The target is holo-[acyl-carrier-protein] synthase from unclassified Candidatus Arthromitus.

Target sequence: MIIGIGCDILEICRVESLLEYKGFLNKYFTDNEIYMFNTQKNKKKYVNKIASNLCVKEAFFKSISSSHKLKNFKFKDVEVLRYEDGRPYLNLLNGLKQLNNNVSITISNERDYVVSFIILEN

Starting minibinder sequence: MSDSSDSSSSSFPLSKELLKQIMREILEKFLRRKRGRMSDEELLRELQRVFRMIYRGLQEIFGNNPEDRRLVREASREVFREFRRRLEHH

A model of the two together, with the target as the first chain:
């Protein structure tokens, strides 16, 4: 049963602008995510991965917005990681841990944009 | 605490209207950001690119059930016509 859906679109070039602000990465991403960004092979892949993770987090928060009992948490309570084959997954932390097996995620990206979707089921 | 071991397809009923709402949300955000900053021809081309990204994402999530794939196609076709018409009337 679907209990929430979230989606978002993000311009990748906005991430380049956001990276100019001190503290942007530490405000929105966990150490594990930042480590993953830093292992990317070039600057283009680095920026794309950050944009993808940010877009997924926005979509996730929209997917839970209809359930007010899941409010008052931070972007860092949601980790967006990759399996070895590149598939994305969420590692939900703290009060969100109970949702870890109930989330479907997809990311579609191109040169200029990222689109992401989150489906919450129970 | 019922059994869930018999859930062979894990798919849930979708409505075409829910899919259209999801697609409109993304496309409206895109248009809000881009209208007035490019020619109508450029805007239509960029709209088509964003539309294809949306379509691919929805197919990935819902594509394991033929009925759900059909709903995604139908919703997508209807929404694209809706937004193209808005740009052509402008």
């Amino acid at each position: 049963m679907i209990i929430g859906i979230g989606c978002d679109i993000l311009e990748i070039c906005r991430v380049e602008s956001l990276l100019e602000y001190k503290g942007f990465l530490n405000k929105y991403f966990t150490d594990n995510e930042i480590y993953m960004f830093n292992t990317q092979k070039n600057k283009k892949k680095y920026v794309n991965k950050i944009a993808s993770n940010l877009c997924v987090k926005e979509a996730f928060f929209k997917s839970i917005s209809s359930s007010h009992k899941l409010k008052n948490f931070k972007f860092k309570d949601v980790e967006v990681l990759r399996y070895e084959d590149g598939r994305p997954y969420l590692n939900l932390l703290n009060g969100l841990k109970q949702l870890n097996n109930n989330v479907s995620i997809t990311i579609s990206n191109e040169r200029d944009y990222v689109v992401s979707f989150i489906i919450l089921e129970n | 605490m019922s059994d869930s071991s018999d859930s062979s397809s894990s798919s849930f009923p979708l409505s075409k209207e829910l899919l259209k709402q999801i697609m409109r949300e993304i496309l409206e955000k895109f248009l809000r950001r881009k209208r007035g900053r490019m020619s109508d021809e450029e805007l239509l081309r960029e709209l088509q690119r964003v539309f294809r990204m949306i379509y691919r994402g929805l197919q990935e999530i819902f594509g394991n059930n033929p009925e759900d794939r059909r709903l995604v196609r139908e919703a997508s076709r209807e929404v694209f016509r809706e937004f193209r018409r808005r740009l052509e009337h402008h």

All structures and changes in binding described here are computed, not measured in the lab.

## Candidate 1: R49E/I61V

Problem: The binder's R49 forms salt bridges with the target's E110 and D112, and its I61 rests against the target's T106 and I119. What does R49E/I61V do?

Solution: The pair is predicted to impair binding, and the model cannot place the binder reliably. Glutamate probably repels the acidic residues that arginine attracted, while valine shortens a nonpolar contact.

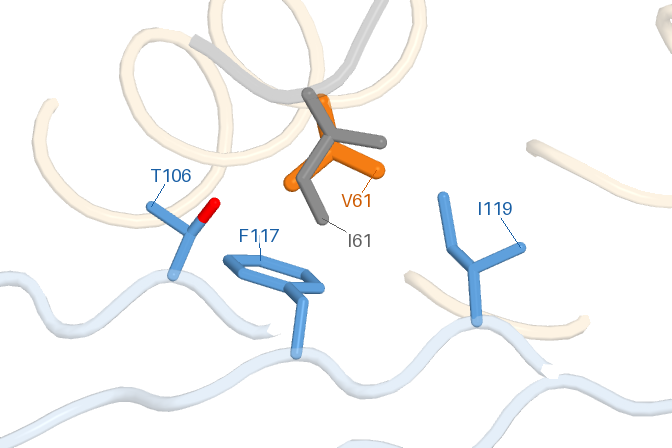
Binder mutation I61V near target T106, F117 and I119, with the old side chain in gray, the new one in orange and target residues in blue. Each close-up shows one of several predicted models, with close polar atoms joined by dashes; some don't hold up in repeat predictions, and the text doesn't count them.

## Candidate 2: L18F/E60M

Problem: In the binder's first helix, L18 touches target I5. In its second, E60 hydrogen-bonds to target T106. How does L18F/E60M fare?

Solution: It is a poorer predicted binder, with an uncertain position on the target. The phenylalanine ring may fit badly where leucine sat, and methionine is a weak substitute for a hydrogen-bonding carboxylate.

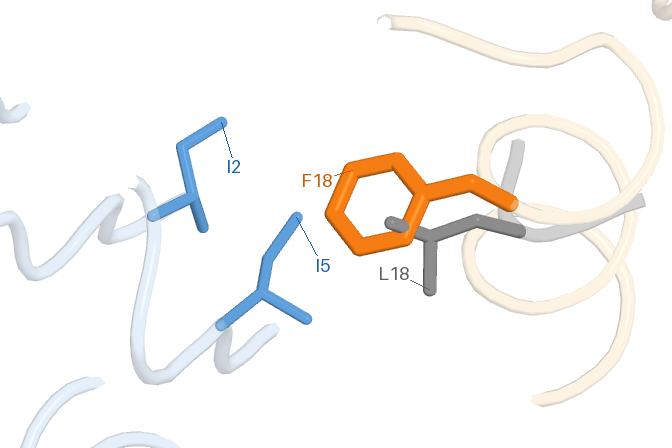
Binder L18F beside target I2 and I5.

## Candidate 3: L18E/F62M

Problem: The binder's L18 and F62 make hydrophobic contacts with target I5 and I119, respectively. What happens with L18E/F62M?

Solution: This candidate is predicted to bind more weakly, and no dependable binding geometry emerges. Burying a charge against isoleucine is likely costly, and flexible methionine may not replace a flat ring.

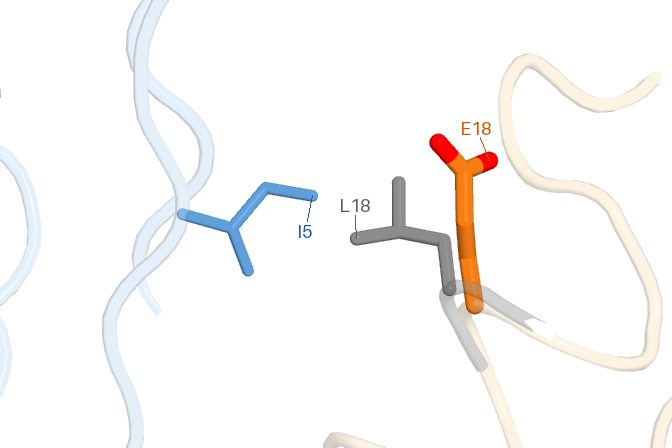
Binder L18E beside target I5.

## Candidate 4: F12Q/V50A

Problem: Binder F12, in the opening loop, lies against target M1. Binder V50, in the second helix, meets target I9 and Y113. What is the effect of F12Q/V50A?

Solution: The design is predicted to bind worse, and its placement is unresolved. Both mutations remove nonpolar surface, which may leave the target's hydrophobic side chains less well covered.

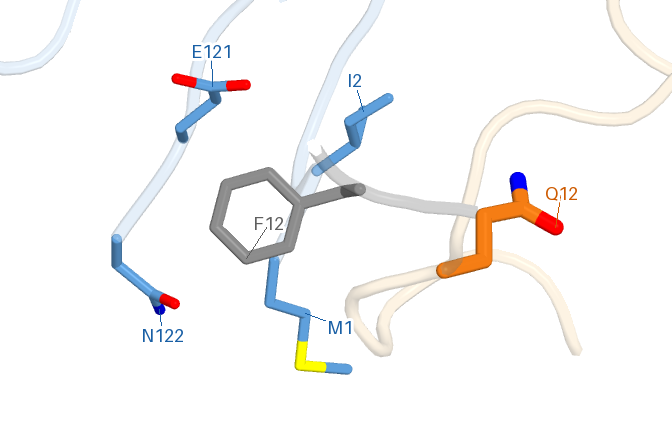
Binder F12Q, overlaid on the earlier design's pose, near target M1, I2, E121 and N122.

## Candidate 5: F30Y/R56L

Problem: The binder's F30 leans on target Y113, and its R56 pairs with target E110. How does F30Y/R56L compare?

Solution: These mutations are predicted to impair binding, leaving no trustworthy model of the complex. Tyrosine keeps the ring but adds a hydroxyl that needs a partner, and leucine cannot form a salt bridge. Either could be responsible.

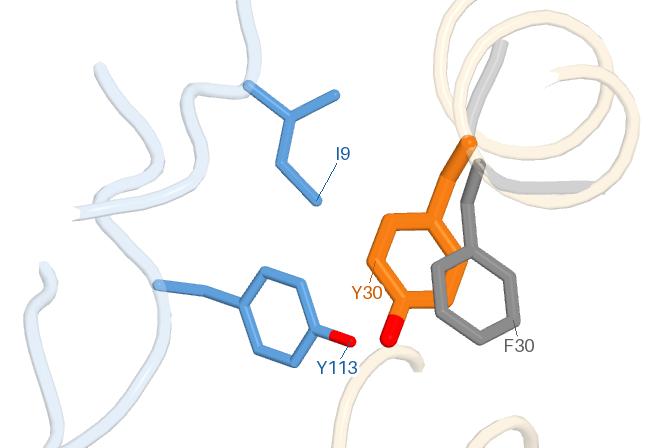
Binder F30Y, overlaid on the earlier design's pose, near target I9 and Y113.

## Candidate 6: K34Q/F62N

Problem: Binder K34 forms a salt bridge with target E11 and touches target Y113, while binder F62 covers target I119. What comes of K34Q/F62N?

Solution: The result is a poorer predicted binder whose docking is uncertain. Neutral amides plausibly suit neither site, since one offers a negative charge and the other a greasy surface.

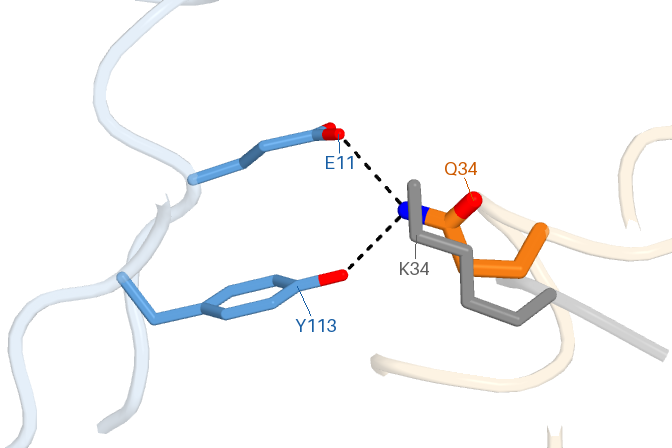
Binder K34Q near target E11 and Y113.

## Candidate 7: K29N/R56D

Problem: Binder K29 pairs with target D8, touches target I9 and hydrogen-bonds to its backbone, though it also sits near the target's positive K62. Binder R56 pairs with target E110. What does K29N/R56D change?

Solution: It is predicted to bind more weakly, with no clear arrangement on the target. Asparagine likely lacks the reach and charge that D8 calls for, and aspartate would repel E110.

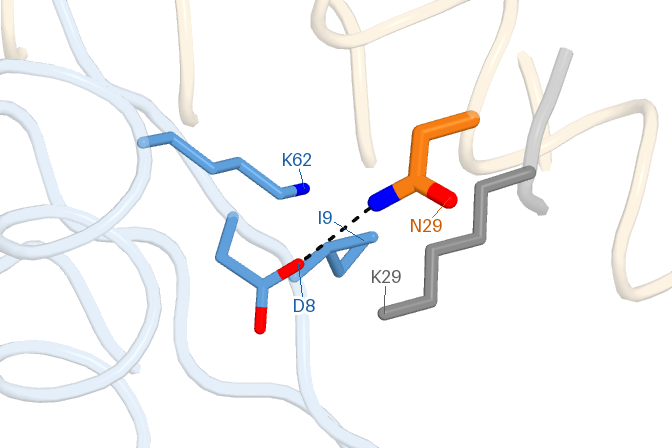
Binder K29N near target D8, I9 and K62.

## Candidate 8: L18F/V50I

Problem: Binder L18 contacts target I5, and binder V50 contacts target I9 and Y113. How do the larger side chains of L18F/V50I fare?

Solution: The pair is predicted to bind worse, and the model settles on no reliable complex. Both sites stay hydrophobic, so shape may be the difficulty.

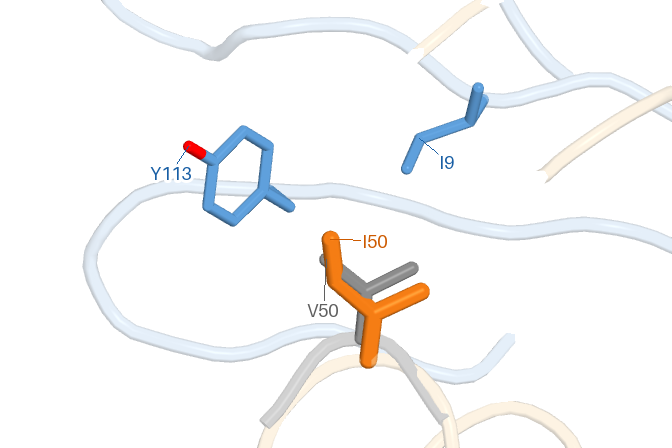
Binder V50I, overlaid on the earlier design's pose, near target I9 and Y113.

## Candidate 9: L18F/F30Q

Problem: In the first helix, binder L18 and F30 rest on target I5 and Y113, respectively. What follows from L18F/F30Q?

Solution: This is a poorer predicted binder, again of uncertain placement. Glutamine gives up an aromatic contact, which may matter. L18F recurs among these losses, but always with a partner, so its own cost is unknown.

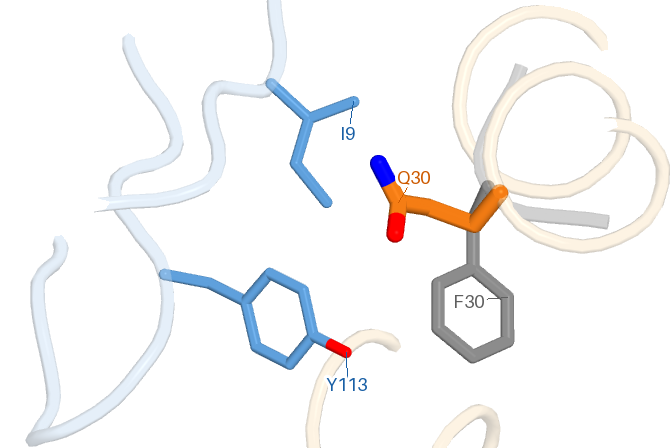
Binder F30Q, overlaid on the earlier design's pose, near target I9 and Y113.

## Candidate 10: M53L/N64R

Problem: Binder M53 nestles among target S108, N109, E110, Y113, V114 and V115, with a backbone hydrogen bond to S108. Binder N64, in the loop after the second helix, has no stable partner. What does M53L/N64R do?

Solution: It is predicted to improve binding, and both mutations carry forward in the best design so far. L53 keeps methionine's contacts, and R64 adds a salt bridge to target E121. Binder I54, I61 and F62 gain contacts with target V115, I105 and I5, respectively, though binder E60 loses its hydrogen bond to target T106. The new charge pair may anchor the end of the helix, and the less flexible leucine may help seat its middle.

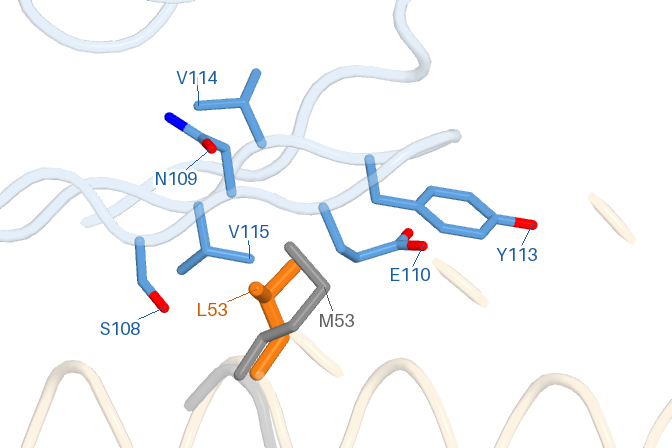
Binder M53L among target S108, N109, E110, Y113, V114 and V115.

## Candidate 11: V50I/R64K

Problem: Binder V50 touches target I9 and Y113, and binder R64 now pairs with target E121. How does the conservative V50I/R64K compare?

Solution: It is predicted to bind much more weakly. I50 keeps the same neighbors, but K64 holds no lasting contact. The binder shifts, with L53 leaving target V114 and I54 leaving target V115. Lysine may lack the reach and hydrogen-bonding geometry of arginine, and isoleucine's extra bulk may nudge the helix aside.

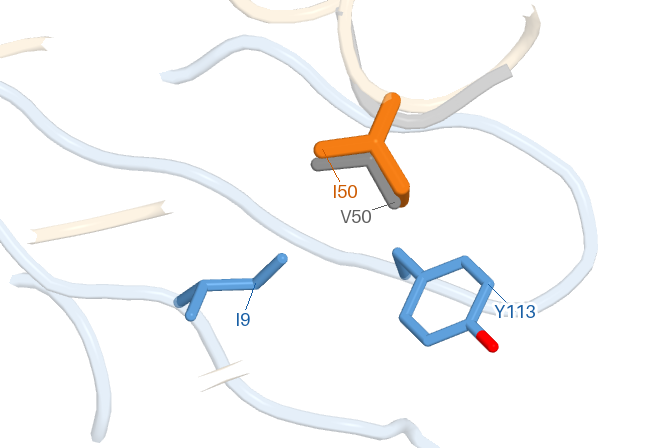
Binder V50I beside target I9 and Y113.

## Candidate 12: I22L/F30W

Problem: Binder I22 sits against target I5, C7 and F117, and binder F30 against target Y113. What is the effect of I22L/F30W?

Solution: This candidate is predicted to bind far more tightly and becomes the best design so far, with both mutations retained. L22 keeps the same partners, while W30 reaches target I9 as well as Y113 and hydrogen-bonds to the latter. Binder K29 gains a hydrogen bond to the backbone of target I9, binder E46 settles against Y113, and the backbone bond to target S108 passes from binder L53 to G57.

Tryptophan's broad ring and NH group plausibly fit this partly polar patch better than the smaller residues tried here. Leucine, which favors helices more than isoleucine does, may also contribute.

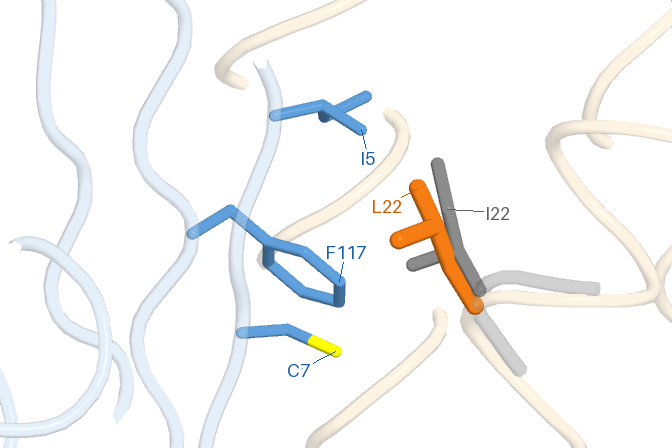
Binder I22L beside target I5, C7 and F117.

## Candidate 13: D6G/S15A

Problem: Binder D6 and S15 lie in the opening loop, and neither makes a persistent contact with the target. What happens with D6G/S15A?

Solution: The pair is predicted to impair binding severely. Neither new residue engages the target, and binder L53 loses touch with target V114. The contacts do not explain so large a change.

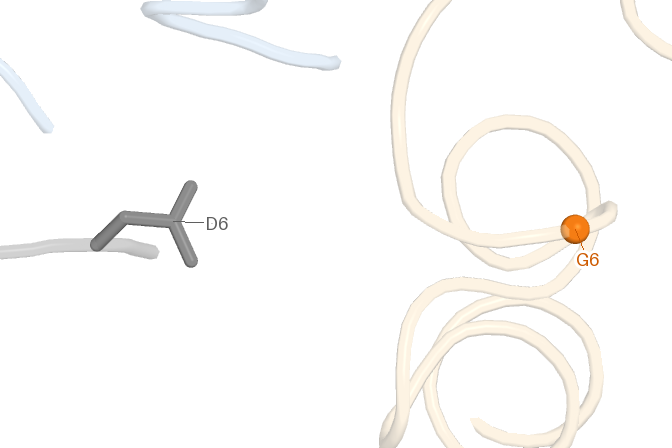
Binder D6G, with the old binder overlaid on the new pose and no target residue close enough to draw.

## Candidate 14: D3Y/L22I

Problem: Binder D3, near the N-terminus, has no regular partner, while binder L22 meets target I5, C7 and F117. How does D3Y/L22I fare?

Solution: It is a poorer predicted binder. Y3 only grazes target I3, and I22 keeps leucine's neighbors. Binder E25 loses contact with target C7, and the bond to target S108 returns from binder G57 to L53. This suggests that leucine's shape helps seat the binder, although D3Y could share the blame.

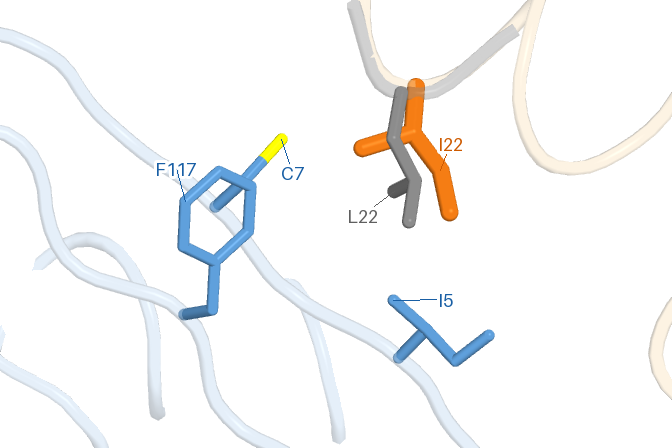
Binder L22I beside target I5, C7 and F117.

## Candidate 15: D6Q/F62D

Problem: Binder D6 has no fixed contact, whereas binder F62 spans target I5 and I119. What comes of D6Q/F62D?

Solution: The design is predicted to bind far worse. Q6 stays unengaged, and D62 abandons both isoleucines, merely brushing target S104. Binder L53 and G57 gain backbone bonds to the target, but binder E60 and I61 lose contact with target T106 and I105. A small, charged residue probably cannot cover this hydrophobic patch, though a contribution from D6Q cannot be excluded.

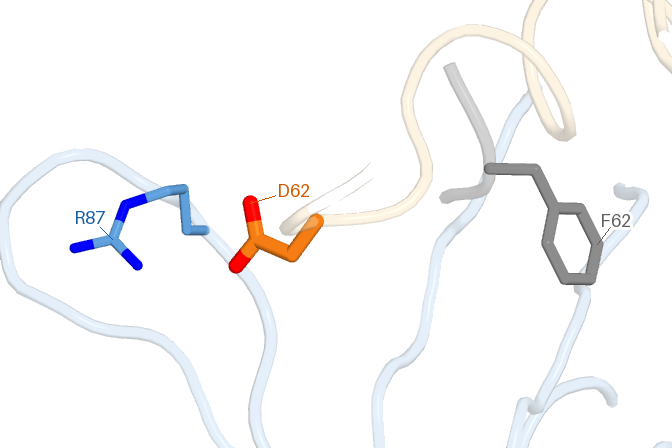
Binder F62D, with the old binder overlaid on the new pose, near target R87.

## Candidate 16: W30F/G57Q

Problem: Binder W30 contacts target I9 and Y113, hydrogen-bonding to the tyrosine. Binder G57 makes a backbone hydrogen bond to target S108. What does W30F/G57Q do?

Solution: It is a much poorer predicted binder, and its position cannot be assigned with confidence. Phenylalanine lacks tryptophan's hydrogen-bond donor. Glycine likely lets the helix lie close to the target's strands, where a glutamine side chain could clash.

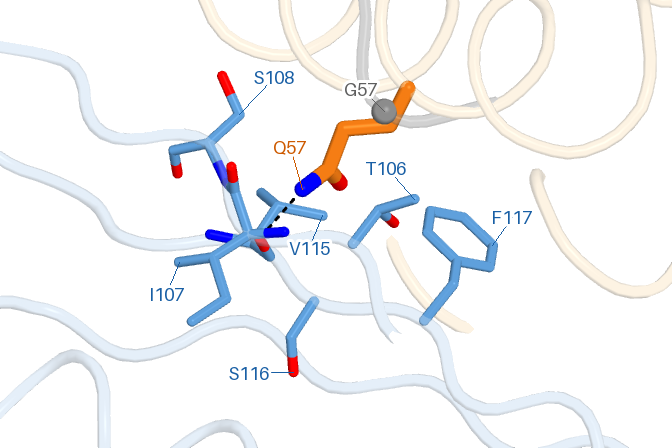
Binder G57Q near target T106, I107, S108, V115, S116 and F117.

## Candidate 17: L14I/I26K

Problem: Binder L14, in the opening loop, skims target I2. Binder I26 sits among target C7, I9, V115 and F117. How does L14I/I26K compare?

Solution: These mutations are predicted to impair binding. I14 lightly touches target I5. K26 keeps C7 and I9 and hydrogen-bonds to the C7 backbone, but loses V115 and F117 and approaches the target's positive K62. Binder K29 also loses its salt bridge to target D8 and its bond to the I9 backbone. The added charge probably disturbs this polar network.

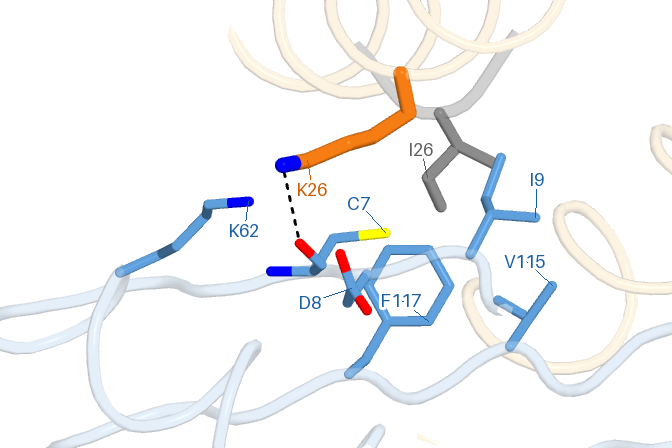
Binder I26K near target C7, D8, I9, K62, V115 and F117.

## Candidate 18: S11N/I26V

Problem: Binder S11 touches target M1, and binder I26 meets target C7, I9, V115 and F117. What follows from S11N/I26V?

Solution: Predicted binding is essentially unchanged, and the best design so far stays as it is. N11 still touches M1. V26 keeps only C7 and I9, while binder I54 picks up F117, perhaps compensating. Since valine also gives up V115 and F117, lysine's charge looks a likelier problem at this position than those lost contacts.

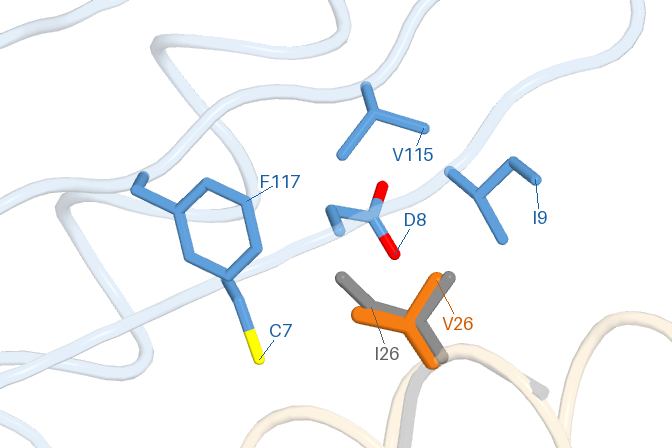
Binder I26V near target C7, D8, I9, V115 and F117.

## Candidate 19: S10V/R64G

Problem: Binder S10 makes glancing contact with target I2 and I3, and binder R64 forms a salt bridge with target E121. What is the effect of S10V/R64G?

Solution: The candidate is predicted to bind much more weakly. V10 just brushes target M1, and G64 has no stable partner. As with R64K, a large predicted loss accompanies the missing salt bridge. That points to the arginine, although neither substitution is tested alone.

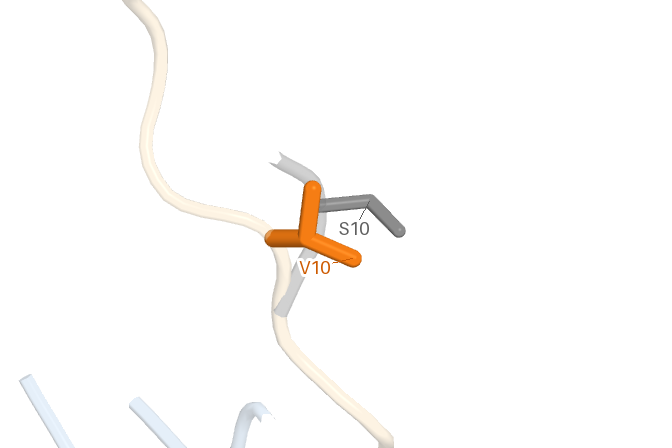
Binder S10V, with no target residue close enough to draw.

## The overall best design

Candidate 12 is the best overall, carrying I22L/F30W/M53L/N64R. It is predicted to bind far better than the starting design, and its interface is modelled with confidence.

Final sequence: MSDSSDSSSSSFPLSKELLKQLMREILEKWLRRKRGRMSDEELLRELQRVFRLIYRGLQEIFGRNPEDRRLVREASREVFREFRRRLEHH

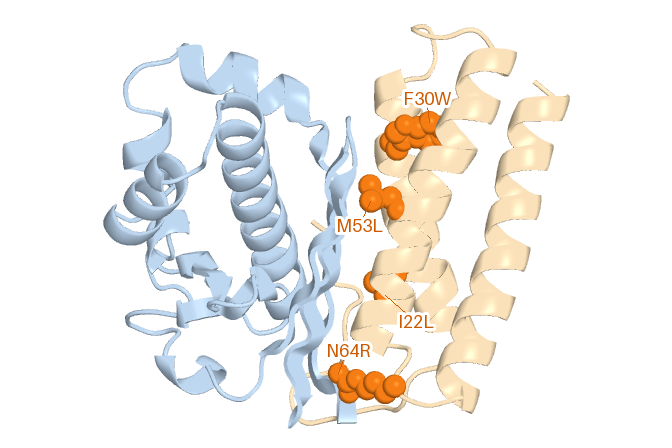
The final complex, with the target in pale blue, the binder in pale orange and the side chains that differ from the start as orange spheres.

## What this target wants from a binder

The predictions favor two helices laid across the target's hydrophobic strands, with charge pairs around the edges. Because the mutations come in pairs, each single-position preference is an inference.

On the first helix, they favor leucine at binder positions 18 and 22 over target I5, C7 and F117, isoleucine or valine at 26, and tryptophan at 30 against target I9 and Y113. On the second, they favor valine at 50, leucine at 53 beside target Y113 to V115, and glycine at 57 for a close approach to target S108. Binder I61 and F62 supply hydrophobic cover around target I119.

At the edges, the target's acidic residues appear to want positive partners: binder K29 for D8, K34 for E11, R49 for E110 and D112, and R64 for E121, where lysine does not hold the salt bridge.

The predictions argue against charges at binder positions 18, 26 and 62, acidic residues facing target E110, extra bulk at binder positions 18, 50 and 57, and trimming binder V50 to alanine. They also counsel care with the binder's opening loop, where mutations can impair predicted binding even without a steady contact to the target.